Q: What surface does this nanobody cover on its target, an aryl-sulfate sulfotransferase from Robiginitomaculaceae?

The target sequence is: MSTNGSKTGRQKRSLSIHGHKTSLSLEPEFWAIIDTAAQTANASLASFITQLDDTRTDQDSTYGLAAYLRLWVLRHVQGQNK

The starting nanobody is: QVQLQESGGGLVQAGGSLRLSCTTSGFTSRNYVMSWFRQAPGEEREFVGEIDLFMRRIRYADSVKGRFTISRDNAKNTFYLQMNSLKTEDTAVYYCARSWPGTSGGILLNSDGPWGQGTQVTVSS

The two are predicted to dock like this:
Amino acid sequence: MSTNGSKTGRQKRSLSIHGHKTSLSLEPEFWAIIDTAAQTANASLASFITQLDDTRTDQDSTYGLAAYLRLWVLRHVQGQNK
Amino acid sequence: QVQLQESGGGLVQAGGSLRLSCTTSGFTSRNYVMSWFRQAPGEEREFVGEIDLFMRRIRYADSVKGRFTISRDNAKNTFYLQMNSLKTEDTAVYYCARSWPGTSGGILLNSDGPWGQGTQVTVSS
Repeated sequence: MSTNGSKTGRQKRSLSIHGHKTSLSLEPEFWAIIDTAAQTANASLASFITQLDDTRTDQDSTYGLAAYLRLWVLRHVQGQNK
Repeated sequence: QVQLQESGGGLVQAGGSLRLSCTTSGFTSRNYVMSWFRQAPGEEREFVGEIDLFMRRIRYADSVKGRFTISRDNAKNTFYLQMNSLKTEDTAVYYCARSWPGTSGGILLNSDGPWGQGTQVTVSS
């Protein structure tokens, strides 16, 4: 997760997506939701994000992957029915 | 181009069973939530159920829970609605739809579709 201090700003993670190294910087709040969703899906973080990136490509989205993931988090939270 | 096509409808006696199919093209369906809706004449379209293998979640409307089962054939890019113990209330045109992965409540990527032509299910008493 993090260093010994508090979390501030964007956190960078390096992931293998489709066999290529990709760096992503997201705010800790978004990473927390993505991590939980990946655990719920019983998937590694890299695999989870790869599948979401596939939907970005399918839609011919003009968003970069980081922006696309933030939008996914927004819709995921909106669609949850607790 | 994104396409969804429903099939397998027909006329059936109450208490009977039918299996509907939704064949998809133009996208990788396993990356989305796939949903079934139905619409009776003069009524609004009603949620029936959804499957998200990505999030390991299947959900049904209360009115069909325990009678209907959603499944998927990965090899055929097809998902199914198995309808058992059919009632006259189940008479409707059935539609499949695509929604964002990991969402619930039928949040569609495209509010105008894509919707297929649907498949008619008629349950006689």

A: The modelled site is a mostly helical face that mixes hydrophobic, polar and charged side chains. All structures and effects on binding described here are computed predictions, not laboratory measurements. Numbering runs sequentially along each chain, without an antibody scheme.

Q: What do F27→K and N31→Q do in the nanobody's CDR1?

A: The starting design has no reliable pose, so the old contacts are unknown. The mutant scores about level with it and cannot be placed reliably either. Neither replacement is kept.

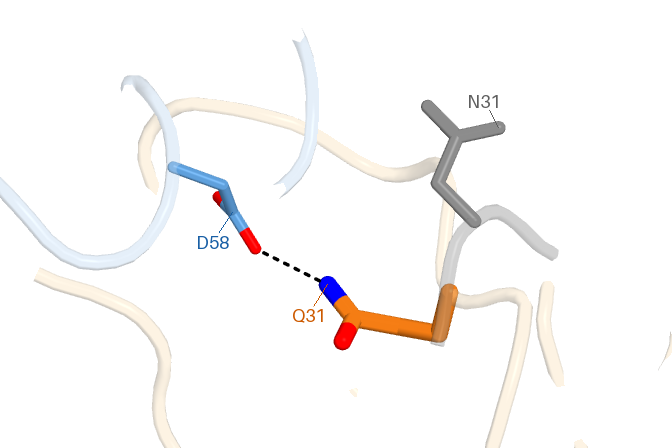
Overlay of N31→Q near target D58, with the old side chain gray, the new one orange and the target blue. Dashes in these pictures mark polar contacts in a single prediction; a bond that most other predictions lack is treated as absent in the text.

Q: And T28→R in CDR1 with F54→L in CDR2?

A: Again the old contacts are unknown. This pair is predicted to improve binding and becomes the best design so far. A defined pose appears: R28 lies against target T57 and D58, with a backbone hydrogen bond to D58, while L54 nestles against target F48, Q51 and L52. Leucine may fit that largely hydrophobic patch better than a rigid ring, though either replacement could be responsible.

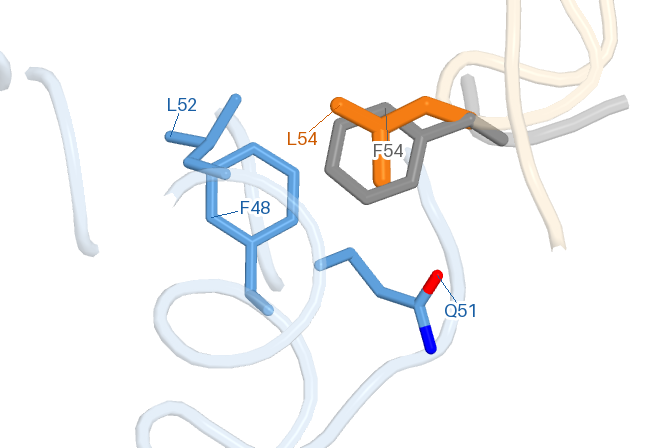
F54→L beside target F48, Q51 and L52.

Q: What about M55→L in CDR2 and S104→V in CDR3?

A: M55 rests on target A37, T40 and F48, and S104 on target G79. The mutant scores below the best design so far. L55 keeps only F48, V104 adds target K82, and binder P101 leaves target T55. Branched leucine may follow this surface less well than flexible methionine in this setting.

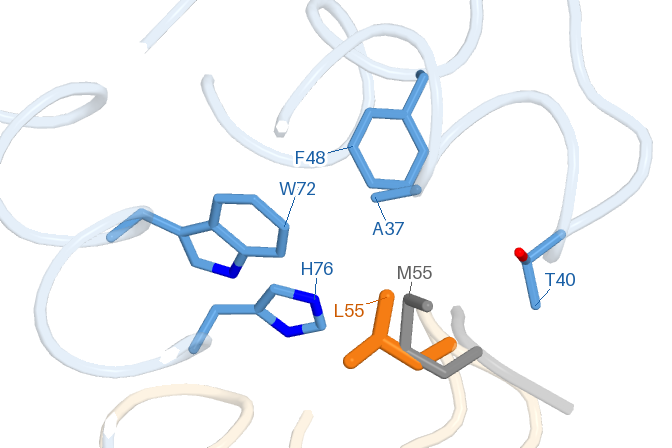
M55→L among target A37, T40, F48, W72 and H76.

Q: Suppose M55→Q comes with R98→Y in CDR3?

A: M55 covers that same patch, and R98 forms a salt bridge with target D58. These replacements are predicted to impair binding. Q55 holds only target T40, and Y98 has no stable partner, although binder Y32 gains target T55 and D58. Losing both hydrophobic contact and a charge pair is a plausible cause.

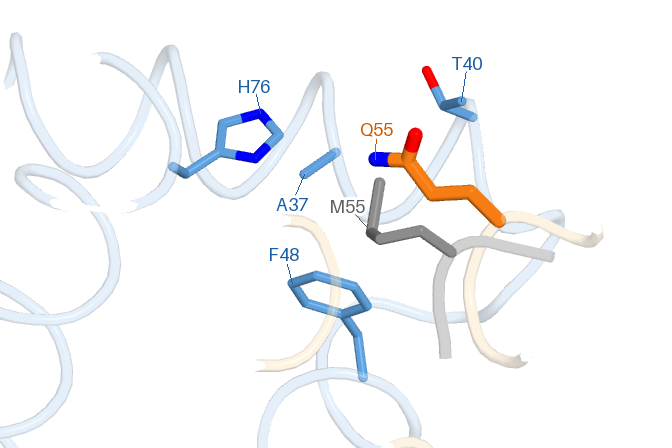
M55→Q with target A37, T40, F48 and H76.

Q: How does M55→L fare alongside R56→L?

A: Next to the well-packed M55, R56 only grazes target A41 and N42. The result scores below the best design so far. L55 retains just target F48, L56 brushes target T40, and the pose moves, taking binder S29 off target D54 and D58. The extra hydrophobic side chain apparently finds little to cover.

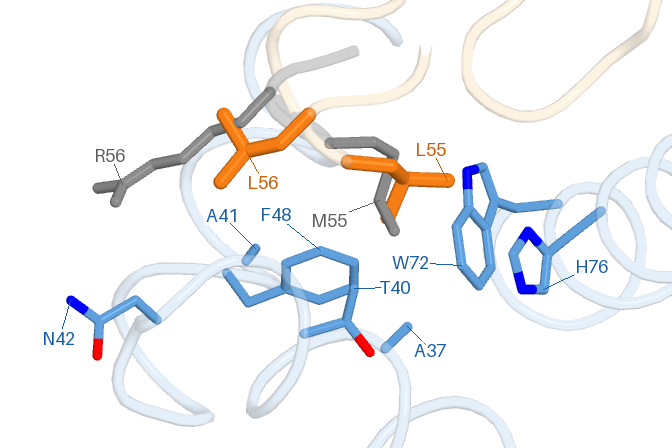
M55→L and R56→L near target A37, T40, A41, N42 and F48.

Q: What of T103→Y and S104→T in CDR3?

A: T103 sits against target R75, and S104 against target G79. Predicted binding is essentially unchanged, so neither is adopted. Y103 reaches target G79 and K82, but T104 has no lasting contact, and binder W100 and G102 lose target W72 and H76, respectively. Gains and losses may cancel.

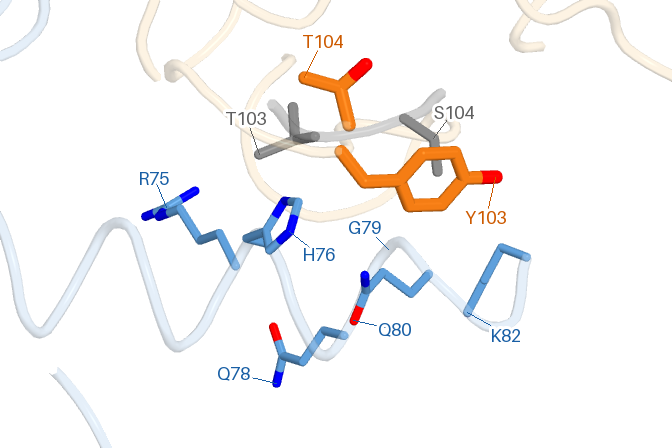
T103→Y and S104→T near target R75, H76, G79 and K82.

Q: And R28→N with S29→Y in CDR1?

A: Both old residues make backbone hydrogen bonds to target D58, with R28 also touching target T57 and S29 target D54. The mutant roughly ties with the best design so far, which stands. N28 skims D58, Y29 has no steady partner, and binder R98 loses its salt bridge. New contacts, including a hydrogen bond from binder Y32 to D58, may compensate.

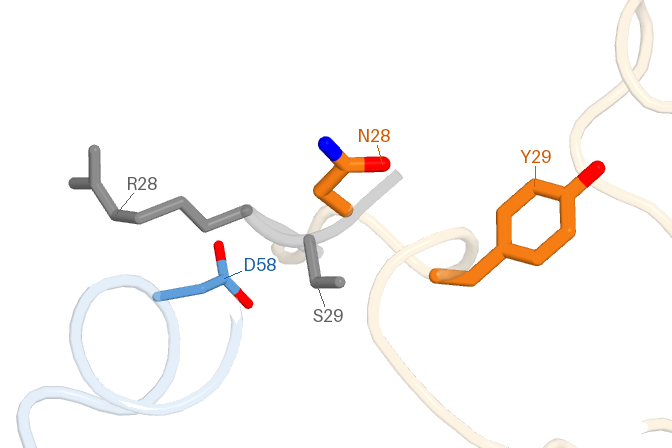
Overlay of R28→N and S29→Y near target D58.

Q: What happens with R30→S and R98→E?

A: R30 in CDR1 brushes target Q51, while R98 pairs with target D58. This mutant is predicted to impair binding severely, and no reliable pose remains. Glutamate would put a negative charge beside D58, so repulsion is a likely cause, though R30→S may contribute.

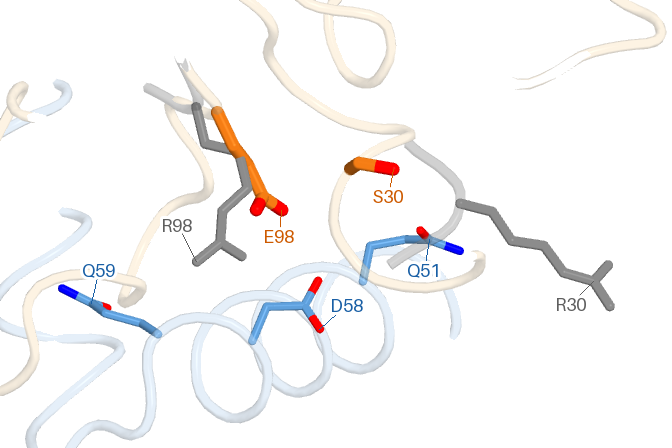
Overlay of R98→E and R30→S near target Q51, D58 and Q59.

Q: How about R28→T, L54→F and R56→D?

A: R28 contacts target T57 and D58, L54 covers target F48, Q51 and L52, and R56 grazes target A41 and N42. The mutant scores below the best design so far and lacks a defined pose. Two replacements restore starting residues, which supports the value of the earlier pair, but the added aspartate clouds the comparison.

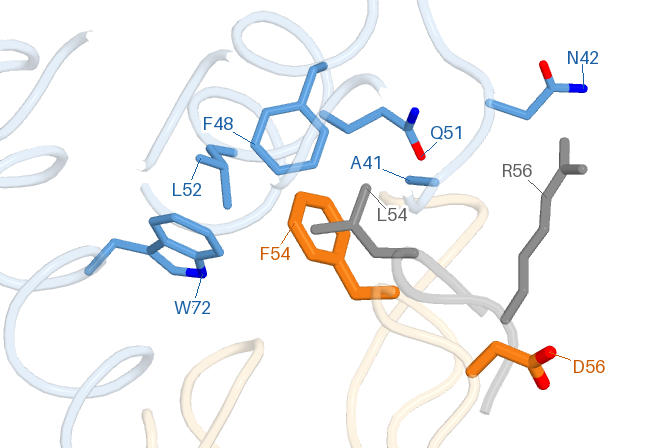
L54→F and R56→D near target A41, N42, F48, Q51 and L52.

Q: And M55→L paired with R56→N?

A: M55 lies on target A37, T40 and F48, with R56 at the edge of the site. The pair is predicted to impair binding. L55 makes only glancing contacts and N56 none that persist, suggesting a looser fit for CDR2.

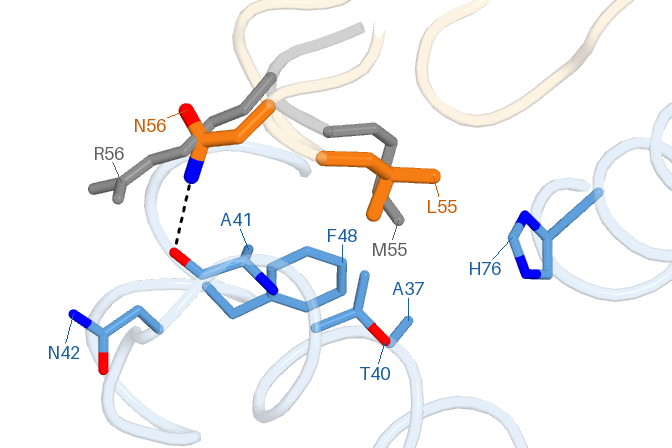
M55→L and R56→N near target A37, T40, A41, N42 and F48.

Q: What comes of N31→D, R56→K and L109→G?

A: N31 touches target Q51, and R56 skims target A41 and N42. L109 in CDR3 rests on target T55 and Q59, with a backbone hydrogen bond to Q59. The mutant scores far below the best design so far and cannot be placed with confidence. Glycine removes a packing side chain, and D31 may be repelled by target D54 and D58.

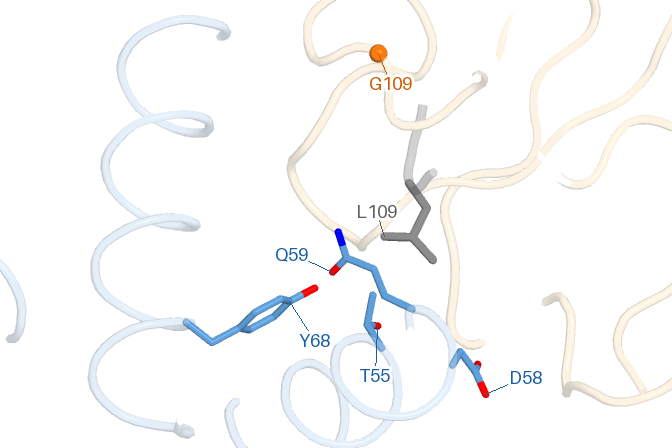
Overlay of L109→G near target T55, D58, Q59 and Y68.

Q: What about F27→R with L109→S?

A: F27 only just reaches target D58, while L109 holds target T55 and Q59. Predicted binding hardly changes, and the pair is set aside. In a shifted pose, S109 loses its grip, but R27 hydrogen-bonds to the D58 backbone and forms a salt bridge with target D60, perhaps offsetting the loss.

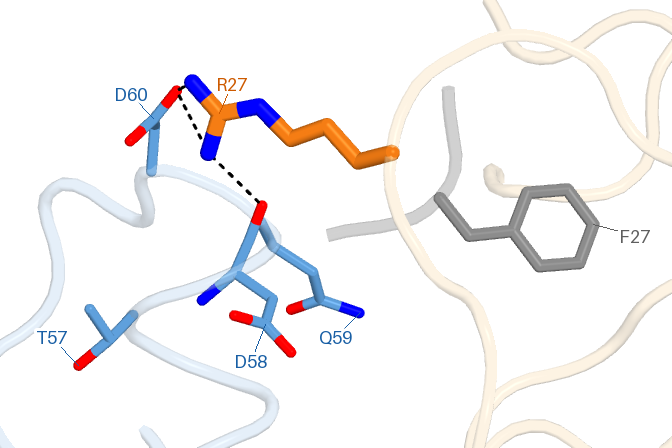
Overlay of F27→R near target T57, D58, Q59 and D60.

Q: And M55→L, R59→E and T103→V together?

A: M55 contacts target A37, T40 and F48, R59 in CDR2 grazes target G79 and K82, and T103 meets target R75. The trio is predicted to improve binding greatly and becomes the best design so far.

L55 now sits on target T40 and A41, V103 spans target R75 and H76, and E59 has no stable contact. Binder Y32 gains target T55 and a hydrogen bond to D58, and binder P101 gains target L52, while binder R28 and S29 loosen. Valine may suit the nonpolar stem of R75, and E59 may relieve repulsion near K82. No replacement is isolated, though leucine's poor showing in earlier mutants points toward its partners.

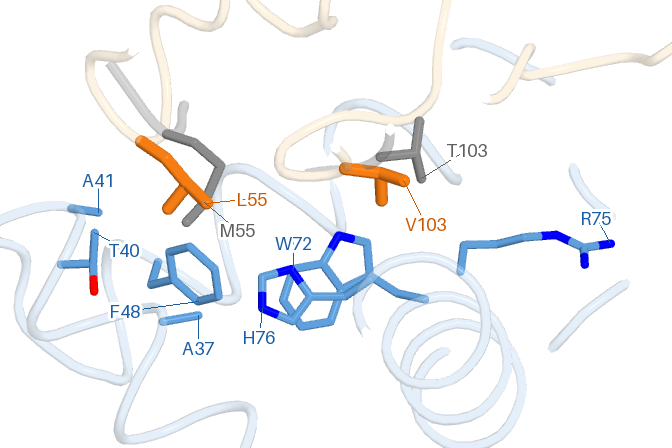
M55→L and T103→V near target T40, A41, R75 and H76.

Q: From that design, what do N31→D and I107→G do?

A: N31 lightly touches target D54 and T55, and I107 in CDR3 leans on target Q78. The mutant scores far below the best design so far, with no dependable pose. An acid near D54, the loss of isoleucine's packing, or both could explain it.

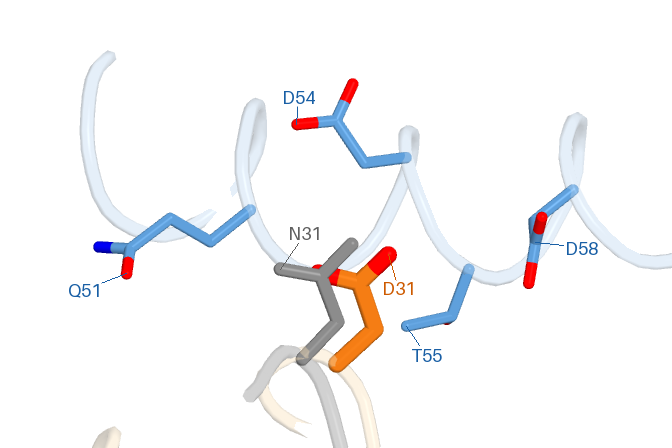
Overlay of N31→D near target Q51, D54, T55 and D58.

Q: How do G26→R, Y32→K and S104→N fare?

A: In CDR1, G26 brushes target D58, while Y32 lies on target T55 and hydrogen-bonds to D58. S104 bonds to the backbone of target G79. Together the replacements are predicted to impair binding sharply. R26 forms salt bridges with target D58 and D60, but K32 touches only target Q51, and N104 meets G79 without the bond. New charge pairs apparently cannot make up for the lost ring and hydrogen bonds.

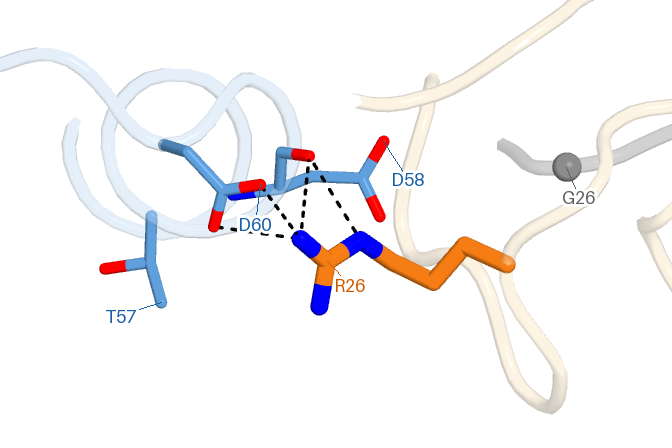
G26→R beside target T57, D58 and D60.

Q: What of R56→G with G106→R?

A: R56 now hydrogen-bonds to the backbone of target T40, and G106 in CDR3 has no regular partner. The mutant scores on a par with the best design so far and is not kept. G56 loses the bond, and R106 merely skims target G79 and K82. Gains elsewhere, such as binder V103 against target W72, may balance the losses.

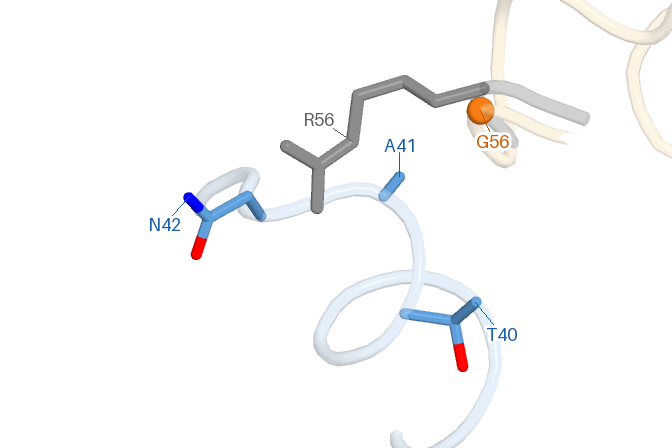
R56→G beside target T40, A41 and N42.

Q: And R28→T with N31→D?

A: Both old residues make light contact, R28 with target D54 and D58, and N31 with target D54 and T55. This pair is predicted to impair binding heavily, leaving no trustworthy pose. Both replacements make CDR1 more negative beside an acidic patch, so charge probably matters even where contact is slight.

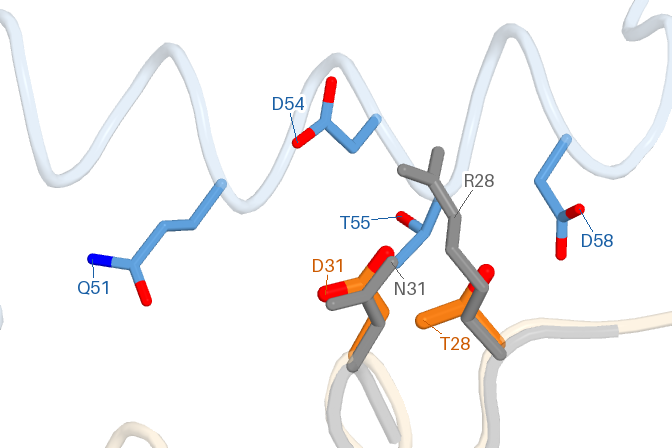
Overlay of N31→D and R28→T near target Q51, D54, T55 and D58.

Q: What happens with R98→K and L109→S?

A: Here R98 grazes target D58, and L109 rests on target Q59. The mutant scores far below the best design so far. Neither new residue holds the target, and binder Y32 loses target T55 and D58. The old pair may help position Y32, and unlike the earlier L109→S mutant, this one has no binder R27 to compensate.

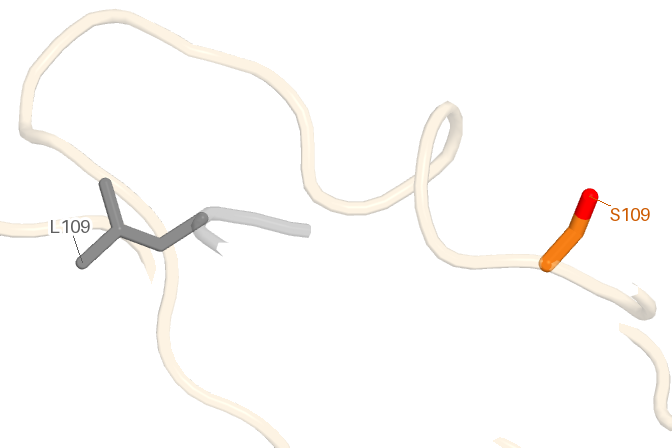
Overlay of L109→S, with no target residue close enough to draw.

Q: And R98→N, W100→I and G102→L in CDR3?

A: R98 brushes target D58, W100 spreads across target Y68, L71, W72 and R75, and G102 makes a backbone hydrogen bond to target H76. These replacements are predicted to impair binding greatly. The pose shifts: N98 makes a backbone hydrogen bond to target Q59, I100 keeps only W72 and R75, and L102 meets target L74. Isoleucine probably cannot match tryptophan's broad ring, and leucine may crowd the loop where glycine fits.

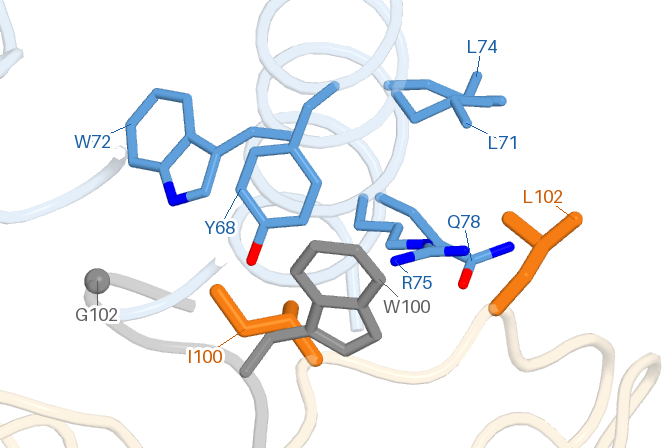
W100→I and G102→L among target Y68, L71, W72, L74 and R75.

Q: Which design is best overall?

A: The one carrying T28→R, F54→L, M55→L, R59→E and T103→V. It scores far above the start and has a confidently predicted interface.

Its sequence is: QVQLQESGGGLVQAGGSLRLSCTTSGFRSRNYVMSWFRQAPGEEREFVGEIDLLLRRIEYADSVKGRFTISRDNAKNTFYLQMNSLKTEDTAVYYCARSWPGVSGGILLNSDGPWGQGTQVTVSS

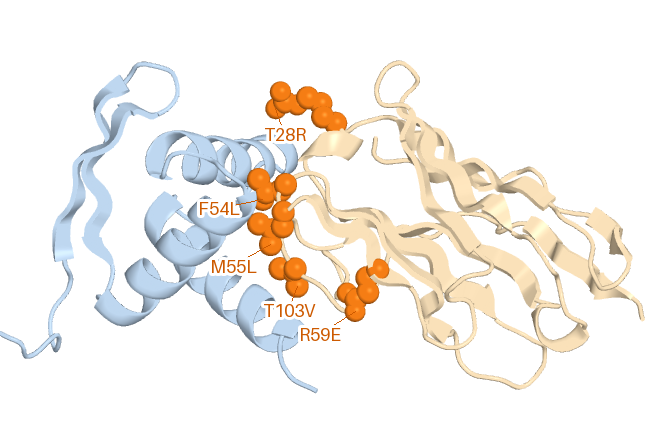
The whole final complex, with the target pale blue, the binder pale orange and side chains that differ from the start as orange spheres.

Q: So what does this target want from a binder?

A: The predictions favor a hydrophobic center edged with hydrogen bonds. In CDR3, that means a broad aromatic at 100 against target Y68, L71, W72 and R75, followed by compact P101, G102 and V103. Binder S104 bonds to the target backbone, while aliphatic I107 and L109 cover target Q78 and Q59. In CDR2, leucines at 54 and 55 cover target F48, Q51, T40 and A41, although L55 is favored only alongside binder E59 and V103. Binder Y32 offers a ring to target T55 and a hydrogen bond to D58, with binder R98 nearby.

The predictions disfavor acids at binder positions 31 and 98, near target D54 and D58, and mutants that strip the rings from 32 or 100 or reduce 107 or 109 to glycine. Extra salt bridges do not guarantee a gain. Because every mutant combines replacements, each of these preferences remains an inference.